User: A lone tyrosine stands among the leucines of a helix in my target, bacterial large ribosomal subunit protein uL10. How does this helical minibinder meet it?

Target sequence: MNRDQKTKEVEGLKQRFESAKALIFADNKGLKVSEVTELRKKFRSQKVQLKTAKNRLVKKALKEAAISGIDQFFEGPTTIISSEIDPVSPAKILTDFVKDHEKLVIKGGYLGGEILTLEKIKALASLPSKEALYAKLLGCLQNPARQLVSVLAAVPRGLVTAVDAIKKQKENQ

Starting binder sequence: SFEEVFRRLRELIERFRRKEREGEEISEEEKREFREAMEEYKRYAKNEKVYFLLKILFHVFLQ

Backbone model:
């Protein structure tokens, strides 16, 4: 690969990293050609991109895209899985594929400035619908008083309520 | 306060759920308000699972 080809590949990787909803890094070195072909077919049907590049070029593109903290994933052969549309589809395809193809190794991922562990990638893969996500979050946030009491054990609830009422009365004047 | 952040997140999530069912757009200001409340939740709360779900809502469904 000459210098012009390396420059074009770095720019292409940079654009991919800037536009992707999530990045997942995997090692598929142990997969048979037929297994890689099957995986690509599943990714293609969901418009998920699969790209293998030399780690030096990937690291350069990440630096140019101002993405940090993920260099540890690029120690050995690394395939980059990304989607501009949906972070759930690539996570789901990969976690399902690993169940039947043990030589596929999920190294980690990156979403919204956060490093994704394997456990977080599995959680992402199991997300239901957006409506189900709303319902789950509202359920988790439904009992603020119980969680607040554990944090504010030294302050009785009645006292906090009275202070809030006095404060609101003063602000309205 | 922790209680105020909790209530703010609930109110925003309920509003976003309603707006999406009714076909209304969520404004960029409302998205900014959610991001701020989400970051305040991280400062007060130790529930990493809830915080991860909040990040998914923001970065996947609100962007």
């Amino acid at each position: 690969m000459n210098r012009d080809q390396k420059t074009k590949e770095v720019e292409g990787l940079k654009q991919r990293f800037e536009s992707a909803k999530a990045l997942i890094f995997a090692d598929n070195k142990g997969l048979k050609v037929s297994e890689v072909t099957e995986l690509r077919k599943k990714f293609r049907s969901q418009k998920v991109q699969l790209k293998t590049a030399k780690n030096r070029l990937v690291k350069k593109a990440l630096k140019e895209a101002a993405i940090s903290g993920i260099d540890q994933f690029f120690e050995g052969p690394t395939t980059i899985i990304s989607s501009e549309i949906d972070p759930v589809s690539p996570a789901k395809i990969l976690t399902d594929f690993v169940k039947d193809h043990e030589k596929l190794v999920i190294k980690g991922g990156y979403l919204g400035g956060e490093i994704l562990t394997l456990e977080k990638i599995k959680a992402l893969a199991s997300l239901p619908s957006k409506e189900a996500l709303y319902a789950k979050l509202l359920g988790c946030l439904q009992n603020p008083a119980r969680q607040l009491v554990s944090v504010l054990a030294a302050v009785p609830r009645g006292l906090v309520t009275a202070v809030d009422a006095i404060k609101k009365q003063k602000e309205n004047q | 306060s922790f209680e105020e952040v909790f209530r703010r997140l609930r109110e925003l999530i309920e509003r976003f759920r309603r707006k999406e069912r009714e076909g209304e757009e969520i404004s960029e200001e409302e998205k900014r308000e959610f991001r701020e409340a989400m970051e305040e939740y991280k400062r007060y709360a130790k529930n990493e699972k809830v915080y991860f779900l909040l990040k998914i809502l923001f970065h996947v469904f609100l962007q």

Model: That is the target's Tyr134. The binder's first and third helices cover it and neighbouring Leu133, Leu137 and Leu138, and the third extends toward Leu111 and Glu114. The binder has 63 residues, so all higher numbers here belong to the target. None of these binders has been made or tested; structures and binding effects alike are predictions. Each mutant is compared with the reference, the best design so far, initially the starting one.

User: How does Phe61His affect the bound state?

Model: Its predicted stability is about the same, so the reference stays. Histidine keeps phenylalanine's contact with target Lys130 but loses Leu133, apparently at little cost.

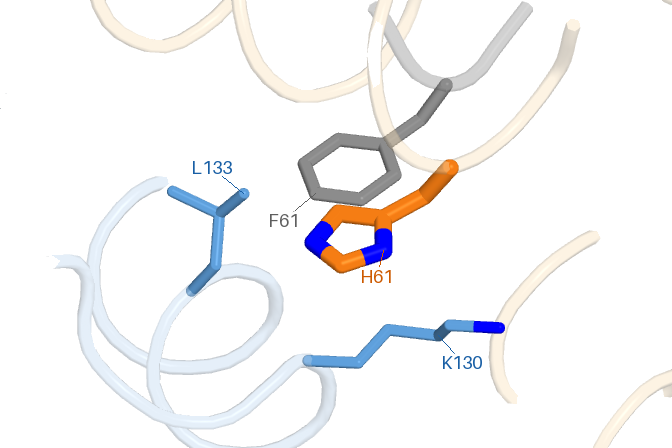
Phe61His beside Lys130 and Leu133, with the old side chain gray, the new one orange and target residues blue. These views use one predicted model apiece and draw its polar contacts as dashes; the text counts only contacts that most of the models share.

User: Does the mutant with Lys55His, Ile56Pro and Leu57Val gain binding?

Model: No, it is predicted to lose binding, and the pose shifts. Position 55 gives up a salt bridge with target Glu114 and a hydrogen bond to Gly112's backbone. Pro56 loses Leu124, and Val57 loses Tyr134 and Leu137. Proline may also distort the helix, but the three effects cannot be separated.

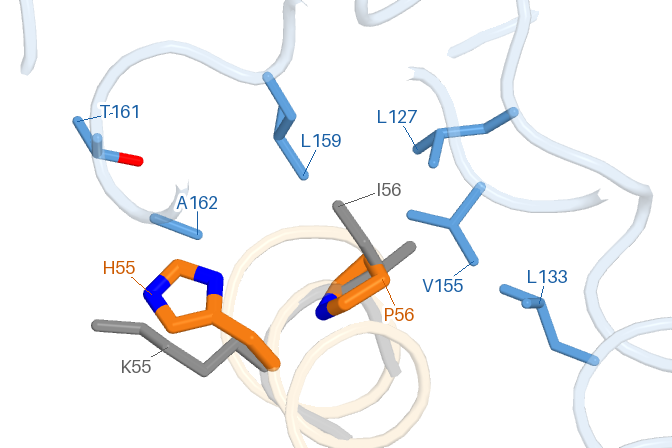
Lys55His and Ile56Pro near Leu127 and Leu133, with the old binder laid onto the new pose.

User: Do Phe2Ile, Tyr41Ile and Ile56Phe together improve or spoil binding?

Model: They spoil it in the prediction. Position 2 loses target Gln147 and Leu148 and only grazes Pro144, while position 41 still just brushes Leu141. Phe56 adds Leu111 to its contacts with Leu124 and Leu127, yet that does not rescue the combination.

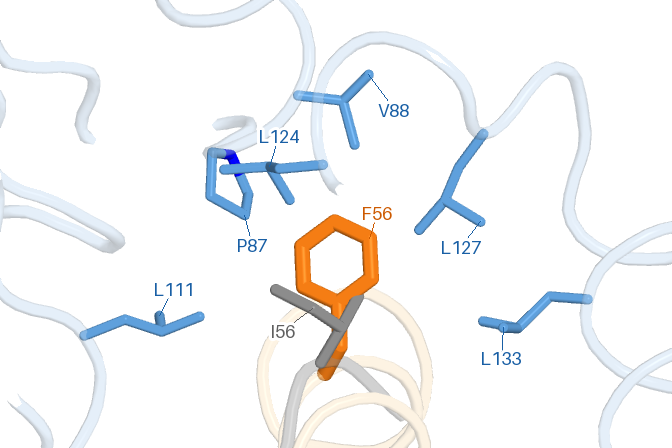
Ile56Phe among Leu111, Leu124 and Leu127.

User: What is the expected effect of Glu20Asp?

Model: Essentially none. The shorter acid still forms a salt bridge with target Lys130 and touches Tyr134, so either length seems to serve.

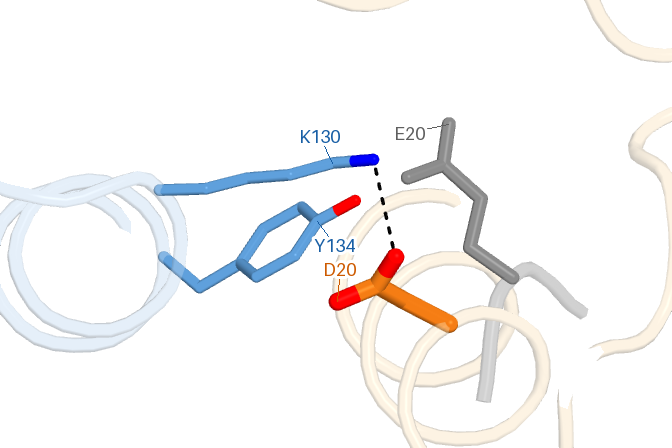
Glu20Asp beside Lys130 and Tyr134.

User: With Glu20His, is binding stronger or weaker?

Model: Neither; it is computed to be about equal. Histidine touches the same two target residues without the salt bridge, suggesting that this charge pair contributes little.

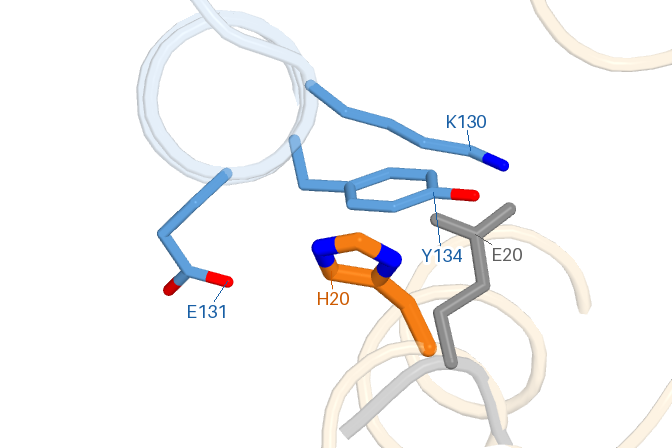
Glu20His near Lys130 and Tyr134, with the old binder laid onto the new pose.

User: How would you characterise the impact of Ile56Met?

Model: The modelled bound state is stabilised, and this mutant becomes the reference. Position 56 keeps target Leu127 and exchanges Leu124 for Leu111, while binder Val60 now reaches Leu127. Flexible, unbranched methionine plausibly settles among these leucines more easily than isoleucine.

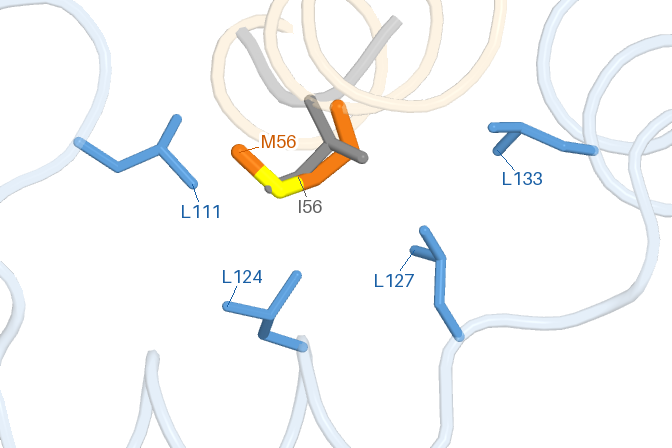
Ile56Met among Leu111, Leu124 and Leu127.

User: Is the combination of Glu14Asp, Arg21Asn and Leu57Lys a gain-of-binding mutant?

Model: No, predicted binding falls sharply, and the binder cannot be placed reliably. Previously, Glu14 touched target Leu138, Arg21 had no lasting contact, and Leu57 lay against Leu133, Tyr134 and Leu137. Burying lysine's charge in that hydrophobic patch is a likely cause, though it is not isolated.

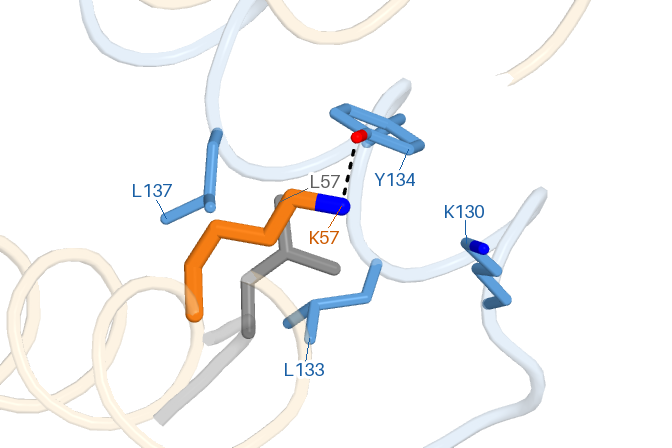
Leu57Lys with Leu133, Tyr134 and Leu137.

User: Do Glu20Asp, Leu53Met and Lys55Leu help or harm binding?

Model: They are predicted to help, and all three enter the reference. Asp20 keeps the bridge to target Lys130, and Met53 keeps Leu133, Lys136 and Leu137. Leu55 still touches Leu111 and Glu114 but gives up lysine's salt bridge and hydrogen bond; binder Lys42 pairs with Glu114 in this design. Glu20Asp was neutral alone, so better nonpolar packing at 53 or 55 may be responsible.

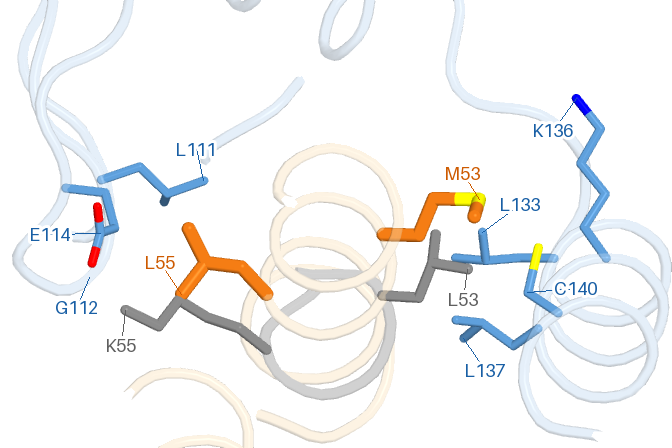
Leu53Met and Lys55Leu with Leu111, Glu114, Leu133, Lys136 and Leu137.

User: What should I expect from Phe6Met, Lys42Arg and Val60Leu?

Model: Greatly diminished binding, by prediction. Met6 keeps target Leu141 but exchanges Gln142 and Asn143 for Pro144, and Arg42 preserves the Glu114 bridge. Leu60 leaves Val88 and Leu127 for Pro87, and binder Met56 loses Leu124. Perhaps leucine is too bulky here, although other replacements accompany it.

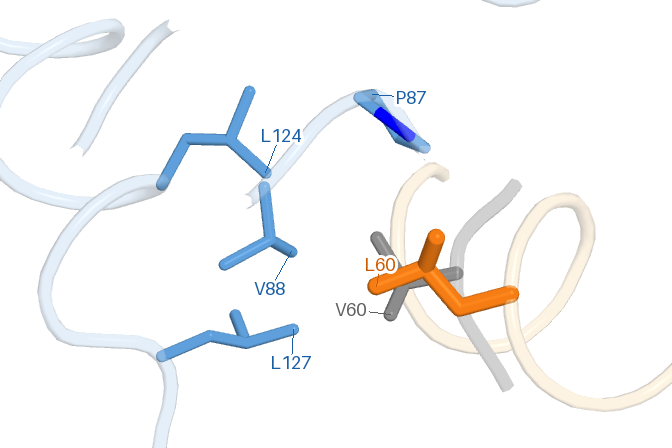
Val60Leu near Pro87, Val88 and Leu127.

User: Stronger or weaker with Ile13Asn, Tyr41Leu and Leu57Met?

Model: Much weaker in the prediction, with no trustworthy binding arrangement. Ile13 lay against target Tyr134, Leu137 and Leu138, a poor setting for polar asparagine. Tyr41 only skimmed Leu141, but Leu57 was central, so its replacement could also contribute.

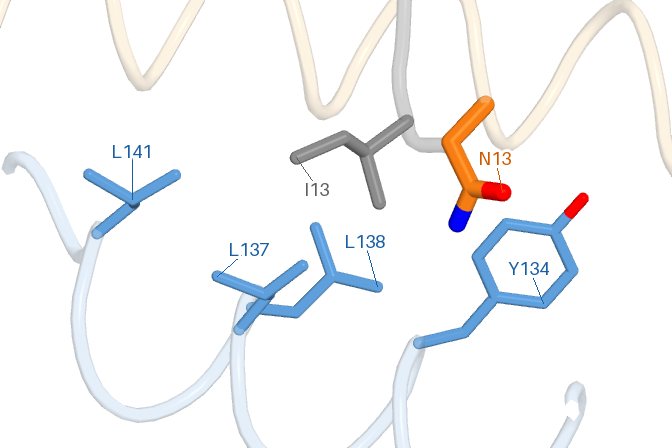
Ile13Asn near Tyr134, Leu137 and Leu138, with the mutant laid onto the reference's pose.

User: What do Arg7Ile, Asp20Phe and Phe61Leu do to the bound state?

Model: They are computed to destabilise it. Position 7 loses a faint touch on target Asn143, and Phe20 cannot form the Lys130 salt bridge. Leu61 keeps its neighbours and adds a backbone hydrogen bond to Lys130. Elsewhere, binder Arg10 loses its hydrogen bond to Leu141 and Arg17 its bridge to Glu131. No single cause stands out.

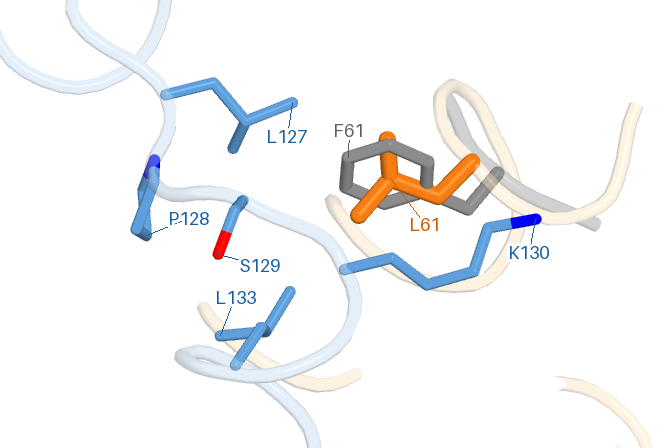
Phe61Leu beside Leu127, Lys130 and Leu133.

User: Does Phe16Leu count as a gain in binding?

Model: No, it is predicted to be neutral, and Phe16 stays. Leucine still touches target Tyr134, so an aromatic partner seems unnecessary here.

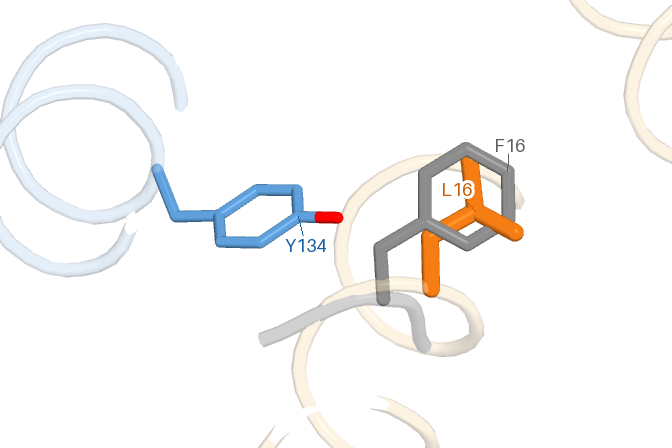
Phe16Leu beside Tyr134.

User: Does Phe6Tyr tend to improve or spoil binding?

Model: It seems to do neither in the model. The ring keeps target Leu141 and Gln142 and loses Asn143, and the added hydroxyl brings no evident benefit.

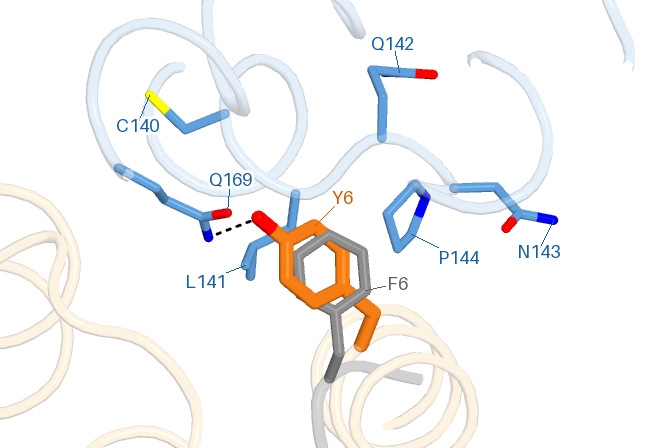
Phe6Tyr near Leu141, Gln142 and Asn143.

User: What effect is expected from Arg21Gln, Leu55Lys and Leu57Val?

Model: They are expected to diminish binding. Gln21 merely grazes target Glu131. Lys55 regains the Glu114 bridge, but binder Lys42 loses it, and Lys55 also loses Leu111 and sits near the like charge of Lys120. Smaller Val57 no longer reaches Leu137. Either position could account for the decline.

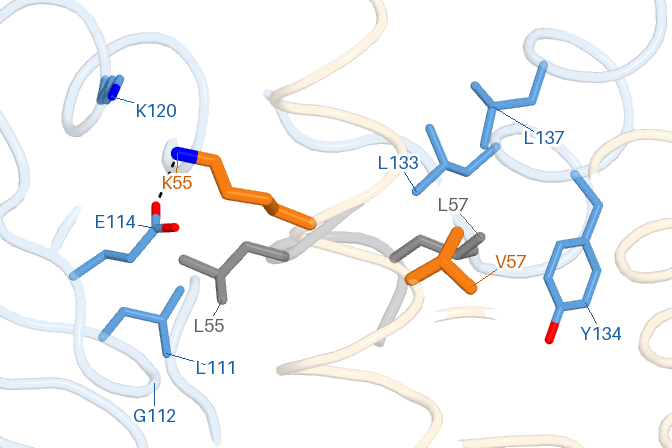
Leu57Val and Leu55Lys with Leu111, Glu114, Lys120, Tyr134 and Leu137.

User: Is binding stronger or weaker with Glu14Met, Leu57Arg and Phe61His?

Model: Far weaker, as computed, and no dependable pose emerges to show new contacts. Phe61His alone was tolerated earlier, and methionine seems chemically compatible with Glu14's partner, target Leu138. Suspicion therefore falls on another positive charge in Leu57's hydrophobic seat.

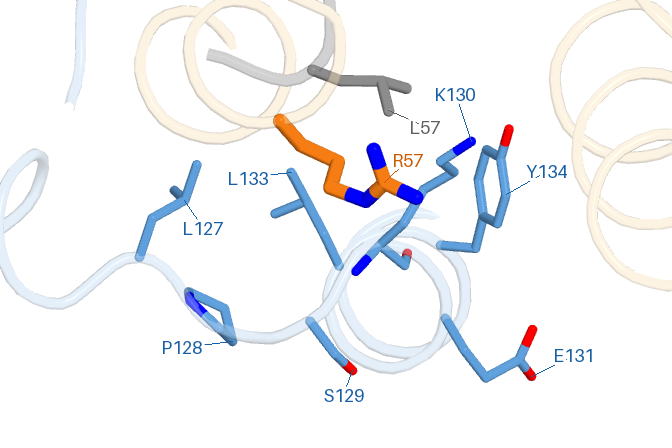
Leu57Arg near Leu133 and Tyr134, with the mutant laid onto the reference's pose.

User: What is the impact of Val60Ile on the bound state?

Model: It is predicted to be destabilised. Isoleucine keeps target Leu127 but exchanges Val88 for Pro87. With just one carbon added, the result suggests a snug space that suits valine.

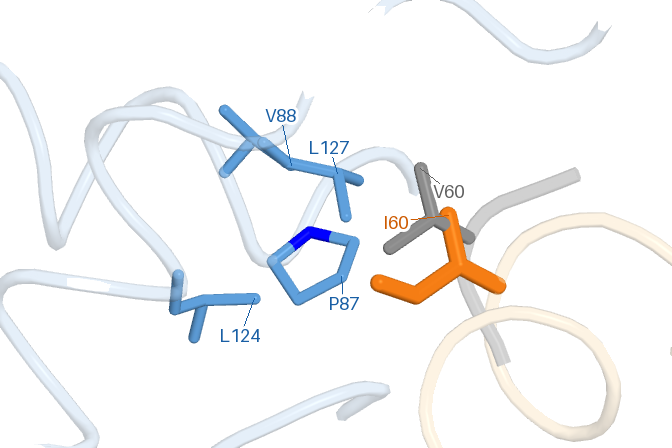
Val60Ile among Pro87, Val88 and Leu127.

User: Do Phe6Met, Arg17Met and His59Met make a gain-of-binding mutant?

Model: Yes, it gains predicted binding and becomes the reference. Met17 gives up target Ala135 and the Glu131 salt bridge, keeps Tyr134 and adds Leu138, while binder Asp20 gains a hydrogen bond to Tyr134. Met6 retains only Leu141, and Met59 keeps Leu111 and Gly112. Extra hydrophobic cover may explain the gain, but no replacement can take sole credit.

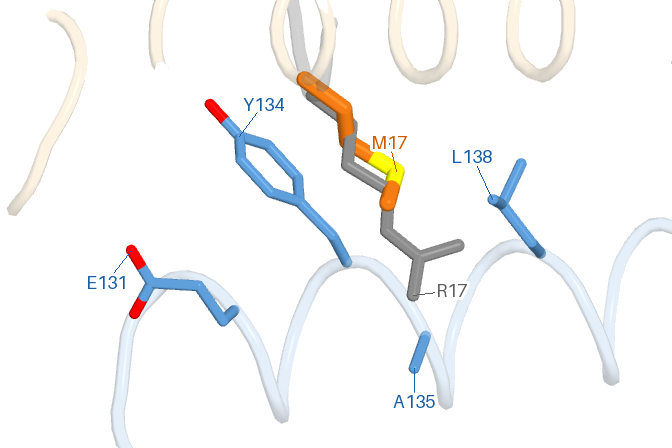
Arg17Met with Glu131, Tyr134, Ala135 and Leu138.

User: Do Ala45Ser, Met56Val and Val60Met improve or spoil binding?

Model: The prediction is that they spoil it. Loop position 45 has no lasting target contact either way, and Val56 still touches Leu124 and Leu127. Met60 exchanges Leu127 for Pro87, and binder Phe61 loses Leu133. Crowding at 60 would fit the earlier mutants, though shortening 56 may also matter.

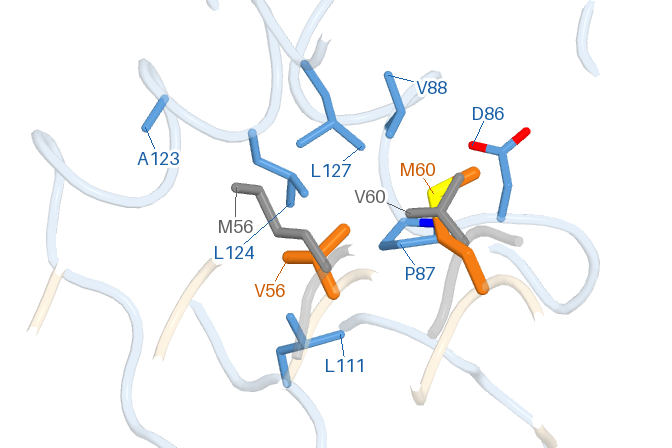
Val60Met and Met56Val near Pro87, Val88, Leu124 and Leu127.

User: Which design is best overall?

Model: The current reference, carrying Phe6Met, Arg17Met, Glu20Asp, Leu53Met, Lys55Leu, Ile56Met and His59Met. It is predicted to bind far better than the starting design, with a confidently modelled interface.

Final binder sequence: SFEEVMRRLRELIERFMRKDREGEEISEEEKREFREAMEEYKRYAKNEKVYFMLLMLFMVFLQ

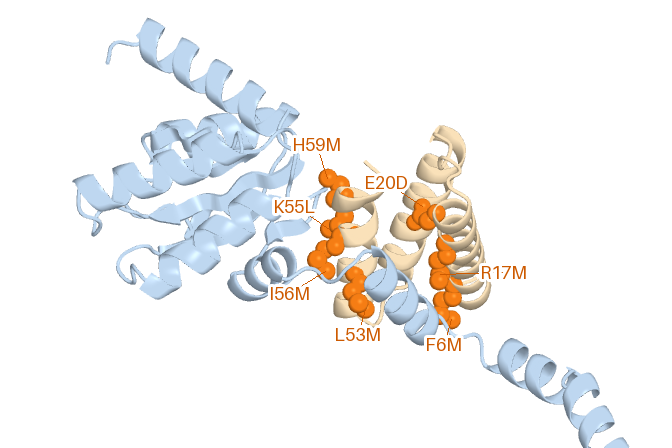
The final complex, with the target pale blue, the binder pale orange and side chains that differ from the start as orange spheres.

User: What does this target want from a binder?

Model: The predictions favor hydrophobic cover over the target's Leu133, Tyr134, Leu137 and Leu138, supplied by binder Ile13, Met17, Met53, Leu54 and Leu57. Every mutant altering Leu57 fares worse, and those with a charge there or asparagine at 13 fare far worse, though each includes other replacements.

Toward target Leu111, Leu124 and Leu127, they favor flexible methionine at 56, the only single replacement with a predicted gain. Leucine at 55 and methionine at 59 belong to favored combinations. Position 60 prefers small valine, as isoleucine alone and leucine or methionine in combination all fare worse.

Positions 6, 16, 20 and 61 tolerate some variety, and the salt bridges from 17, 20 and 55 each appear dispensable. The predictions favor well-fitted nonpolar side chains, and argue against charged or polar ones at the centre, proline within the third helix, and extra bulk at 60.